Designing a nanobody against an archaeal Roadblock/LAMTOR2 domain protein

The chemical problem at this site was to satisfy two kinds of surface with one binder. The target, a Roadblock/LAMTOR2 domain-containing protein from Archaea, offered a helical face that mixed greasy side chains with polar amides, next to a strand edge with backbone groups open to hydrogen bonding and acidic residues nearby. All structures and outcomes here reflect a computational prediction of the interface, and none came from an experiment.

Target sequence: MTTKAELYLKALSDLEKSTGDVISTAIITHDGLIMASTKSDIMHRETFAAYGAATFKRADETIEELTGDNIDTLLYESKTKRVVTVRAGEYALLIVLTGKNVNIGMVLMNAQNTALKIKEL

Starting nanobody: QVQLQESGGGLVQAGGSLRLSCAASGTIRNIEATGWYRQAPGKERELVAGIASDGSTYYADSVKGRFTISRDNAKNTVYLQMNSLKPEDTAVYYCAVFILRSSTIYVYNNYWGQGTQVTVSS

Numbering runs sequentially along each chain and follows no antibody scheme. In the starting model, the binder's CDR3 residues Y106 and Y108 paired backbone to backbone with the target strand spanning D72 to L75. Binder residues A33, Y37, L47, Y58 and F98 covered the target helix running from I104 to K117. Every mutation below was in the binder, and each variant was compared with the parent, meaning the best design up to that point.

1. Taken on its own, A52S appeared to favor binding in the prediction. This CDR2 alanine had only grazed target N103, G105 and M106, where a loop leads into the helix. Serine made a hydrogen bond to N103, probably because it added a hydroxyl within reach of the amide at little cost in bulk. This variant became the parent.

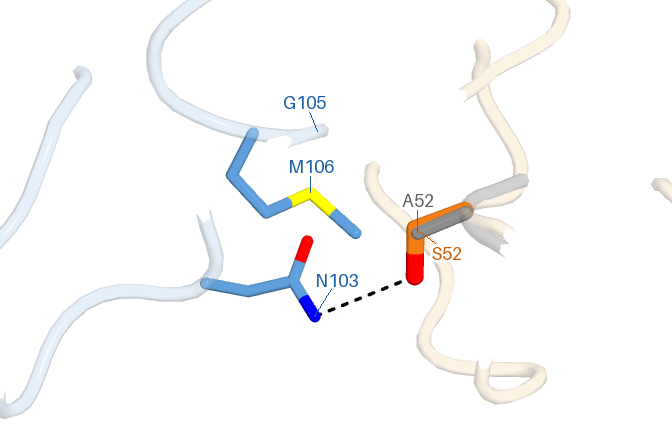
A52S beside target N103, G105 and M106, with the old side chain gray, the new one orange and target residues blue. Dashes in these pictures mark polar contacts in a single prediction; the discussion ignores those that don't recur across predictions.

2. My guess from the model was that A33S/I105N/N110Y weakened binding greatly. In the parent, CDR1 A33 lay against target G105 and M109, and CDR3 I105 against target A59 and I63. The binder's N110, also in CDR3, hydrogen-bonded to target D72 and Q112. The variant could not be placed reliably, so there were no new contacts to read. Making nonpolar contacts polar could have hurt, as could crowding in a tyrosine, and the parent was kept.

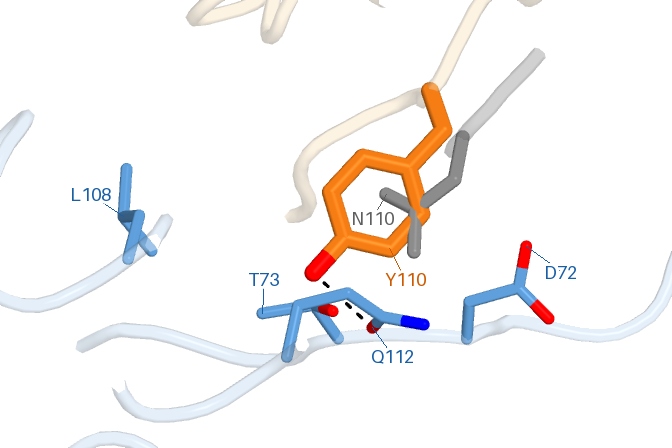
The N110Y mutation with target D72, T73, L108 and Q112.

3. Under Y106R, the predicted affinity moved upward. Arginine kept the tyrosine's backbone hydrogen bonding and packing with target L75, and added a salt bridge to E77 on the same strand. Its long aliphatic stem could plausibly stand in for the ring while the charged tip reached the acid. Binder Y58 lost contact with target N110, and binder I105 with target I63, but the variant still became the parent.

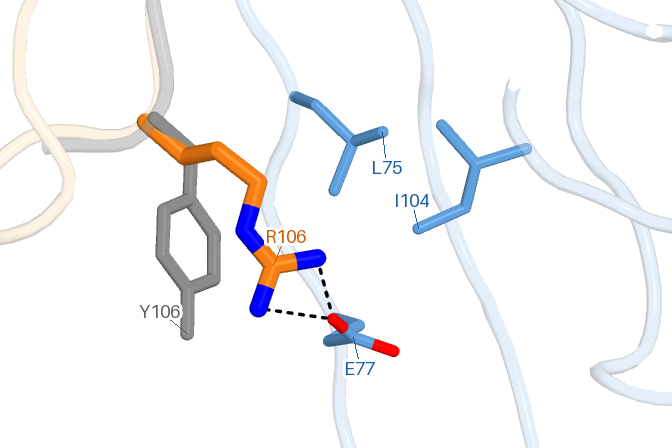
Y106R with target L75, E77 and I104.

4. As a result of F98I/I105V/R106Y, predicted affinity decreased sharply. At the base of CDR3, I98 still touched target L108 and M109 but lost the phenylalanine's contact with Q112. V105 had no lasting contact where isoleucine had met target T62, and Y106 only brushed L75, without the strand pairing or the E77 salt bridge. The whole binder shifted, and its Y37 lost a hydrogen bond to the backbone of target M109. The blame could not be divided among the mutations, and none was retained.

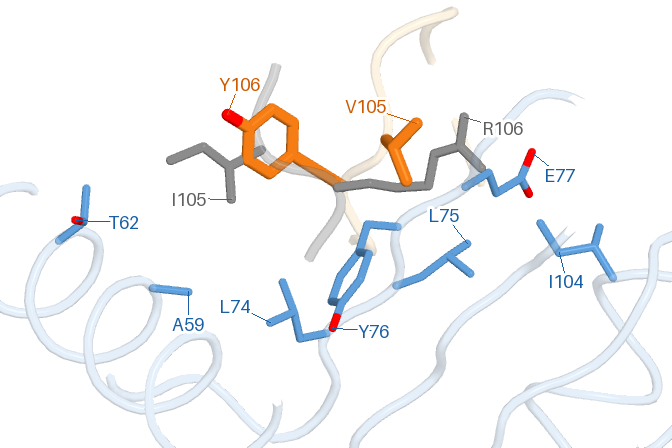
R106Y and I105V with target residues including A59, T62, L75 and E77.

5. Following Y108V, the binder was expected to hold the target much less tightly. The CDR3 tyrosine had rested on target T73, L75 and L108, spanning strand and helix. Valine kept T73 and L108 but lost L75 and the backbone bond to D72, while binder R101 lost its salt bridge to target D69. A short, branched side chain probably could not fill the space that the ring had occupied. The parent stayed.

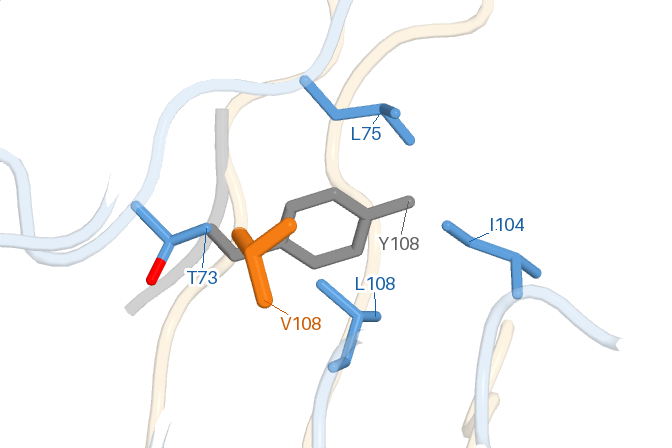
Y108V among target T73, L75, I104 and L108.

6. Taken together, R101L/Y108F/N109K appeared to favor binding in the model. In CDR3, R101 had bonded to target T67 and D69, whereas leucine merely skimmed I63 and the D69 to I71 loop. F108 preserved the tyrosine's packing and backbone bonds, suggesting that the hydroxyl was dispensable. K109 kept a hydrogen bond to the backbone of target N70 but lost the asparagine's bond to D72. Elsewhere, binder Y58 regained target N110, and binder I105 traded target T62 for I63. These contacts did not clearly explain the gain, and all three mutations entered the parent as a set.

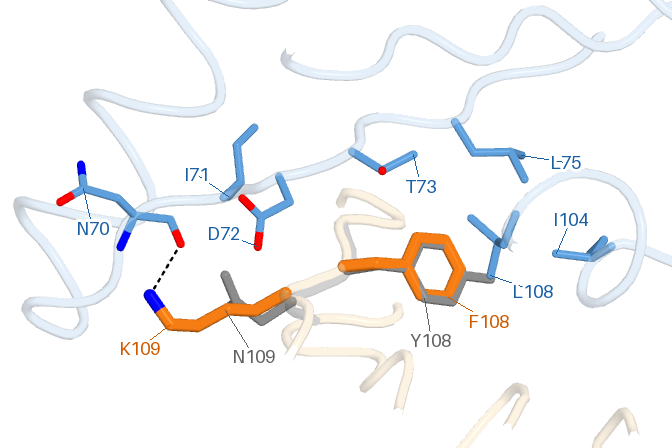
Y108F and N109K with target residues including N70, D72, T73, L75 and L108.

7. My guess from the prediction was that L101G/R106Y/V107T weakened binding severely. G101 gave up the leucine's faint contacts, and Y106 kept the pairing with target L75 but lost E77. T107 still touched target I63 and I71 but lost the valine's contact with L74, bringing a hydroxyl into a greasy patch. Binder K109 gained a salt bridge to target D72, while binder E32 came away from target I104 and L108. Any of the mutations could have contributed, and the set was dropped.

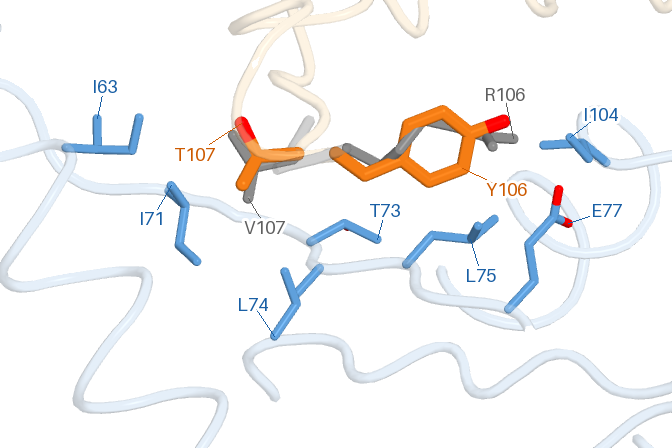
R106Y and V107T with target residues including I63, I71, L74, L75 and E77.

8. Under S56L, predicted affinity did not move appreciably. The CDR2 serine had been at the fringe of target N103 and M106, and leucine settled against both. However, binder S52 lost its bond to N103, binder Y58 lost target N110, and binder R106 came close to the like-charged target R82. Gains and losses may have cancelled, and the parent was unchanged.

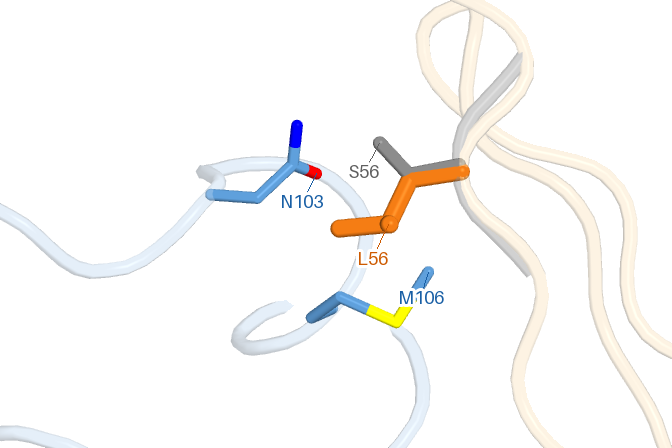
S56L next to target N103 and M106.

9. As a result of S52D, computed affinity decreased. Aspartate hydrogen-bonded to target N103 just as serine had, so that bond alone was not enough. Contacts rearranged along the helix, with binder A33 losing target G105 and binder Y37 losing target L116 while gaining M109. Binder E44 formed a salt bridge to target K117 but also approached the acidic D14. A charged group may have been costly to shelter at position 52, and serine stayed.

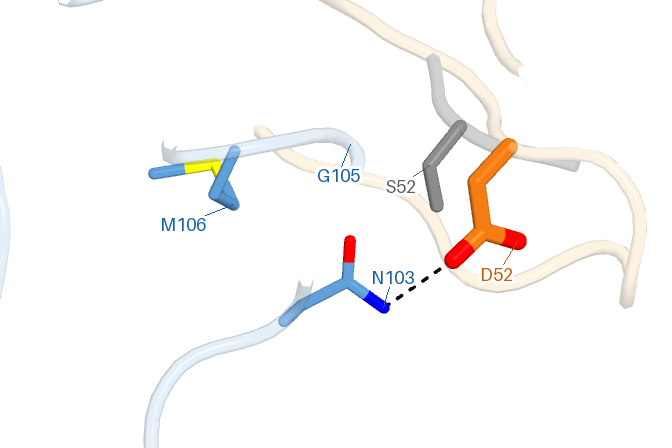
S52D with target N103, G105 and M106.

10. Following N110M, the binder was predicted to bind less tightly. Methionine retained the backbone bond and packing with target D72, but only leaned on Q112, to which the asparagine had hydrogen-bonded. Binder W112 also lost its contact with target Q112. A small amide probably suited these polar neighbors better than a thioether did, so the parent kept its asparagine.

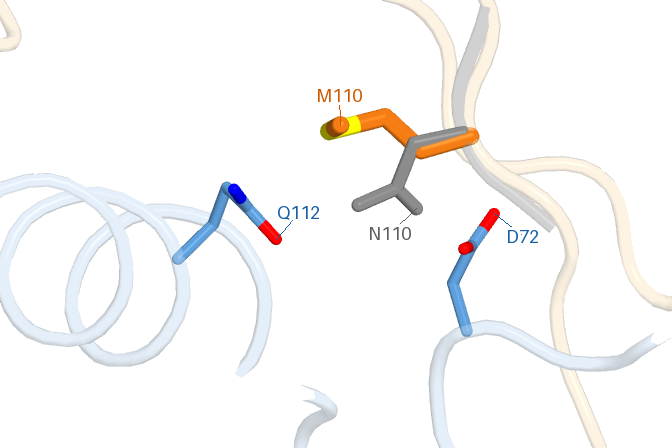
N110M with target D72 and Q112.

11. Taken on its own, F98Y appeared to disfavor binding strongly in the model. Tyrosine touched the same target residues as phenylalanine, L108, M109 and Q112, and the only loss was between binder W112 and target Q112. That hardly explained so large a drop. One possibility was that the added hydroxyl sat in a snug, largely nonpolar spot without a partner. The mutation was discarded.

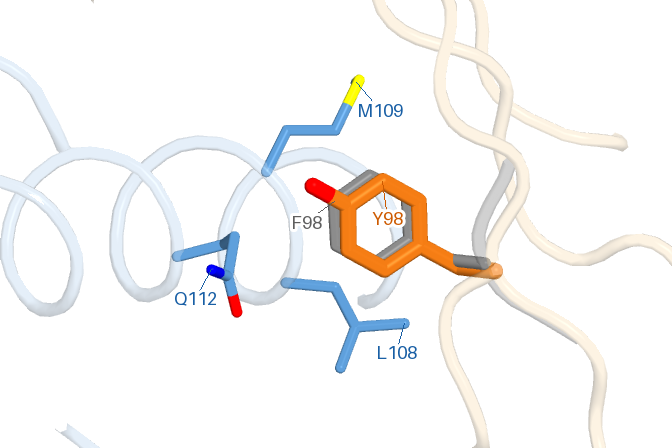
F98Y against target L108, M109 and Q112.

12. My guess from the model was that L101I left binding essentially unchanged. Leucine had glanced off target I63, D69, N70 and I71, and isoleucine did the same with just I63 and I71, while binder I105 picked up target T62. With so little contact, the branching of the side chain probably mattered little. The parent kept L101.

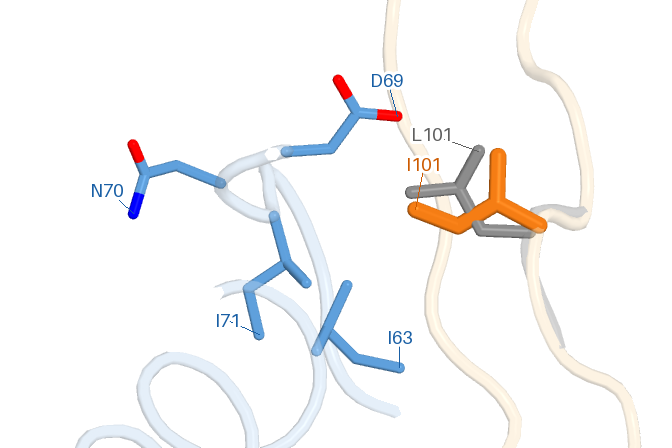
L101I near target I63, D69, N70 and I71.

13. Under G50W, the predicted affinity moved steeply downward. This CDR2 glycine had scarcely reached target M109, whereas tryptophan pressed against G105, M106 and M109. At the same time, binder E32 lost target I104 and L108, and binder A33 lost target G105. The indole seemed to act as a wedge that held CDR1 off the helix, and it was not carried forward.

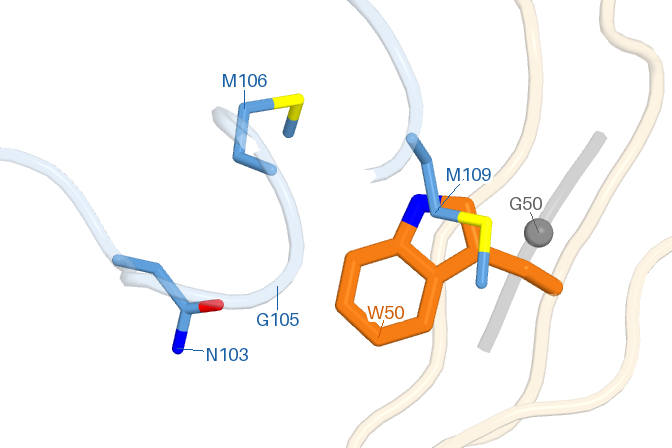
G50W with target N103, G105, M106 and M109.

14. As a result of T57M, computed affinity held roughly steady. Both threonine and methionine at this CDR2 position made only marginal contact with target M106, and elsewhere binder I105 lost target I63. The longer side chain apparently found nothing more to grip, and the parent remained.

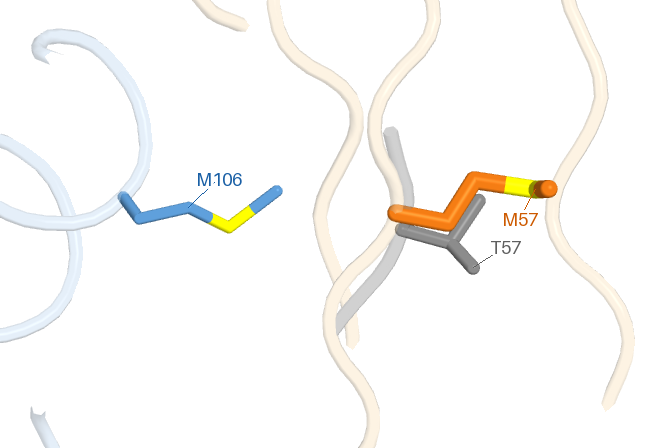
T57M near target M106.

15. Following S52Q/Y58S/F108R, the binder was expected to bind far less tightly. In the parent, S52 bonded to target N103, CDR2 Y58 covered target M106 and N110, and F108 lay on target T73, L75 and L108. No trustworthy complex emerged for the variant. Removing both rings and placing a charge beside the leucines were plausible causes, as was the longer side chain at 52, but their effects could not be separated. The parent was retained.

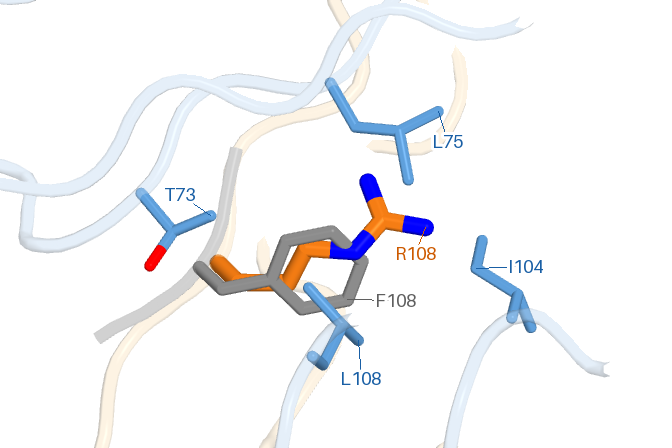
F108R with target T73, L75, I104 and L108.

The best design overall was variant 6, carrying A52S/R101L/Y106R/Y108F/N109K. Its predicted binding was far better than that of the starting nanobody, and its interface was modelled with confidence.

Final nanobody: QVQLQESGGGLVQAGGSLRLSCAASGTIRNIEATGWYRQAPGKERELVAGISSDGSTYYADSVKGRFTISRDNAKNTVYLQMNSLKPEDTAVYYCAVFILLSSTIRVFKNYWGQGTQVTVSS

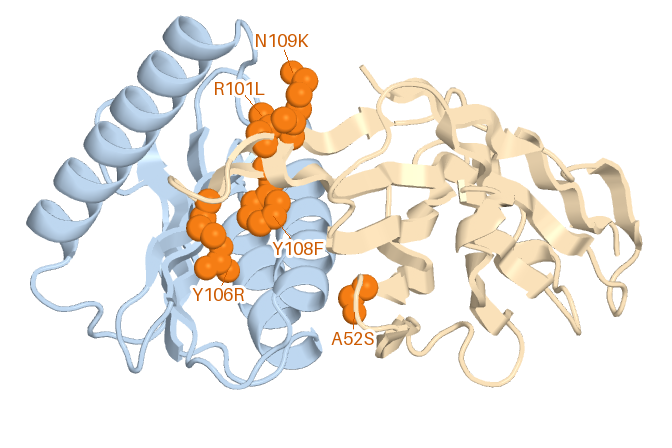
The whole final complex, with the target pale blue, the binder pale orange and the side chains that differ from the start shown as orange spheres.

Along the target's strand edge, the predictions favored backbone pairing through binder positions 106 and 108. They preferred arginine at 106 to reach target E77, an aromatic ring at 108 to span strand and helix, and asparagine at 110 to bond with target Q112. Binder I105 and V107 supplied nonpolar contacts around target I63, although neither was mutated alone.

On the helix, the predictions favored phenylalanine at binder position 98 against target L108 and M109, glycine over tryptophan at 50, and a small, neutral hydroxyl at 52 facing target N103. Binder E32, A33, Y37, L47, Y58 and W112 completed that face, while positions 56, 57 and 101 tolerated the single swaps tried. The changes to avoid, by these predictions, were bulk at 50, negative charge at 52, an added hydroxyl at 98, shrinking the ring at 108 to valine, and trading the amide at 110 for a nonpolar side chain.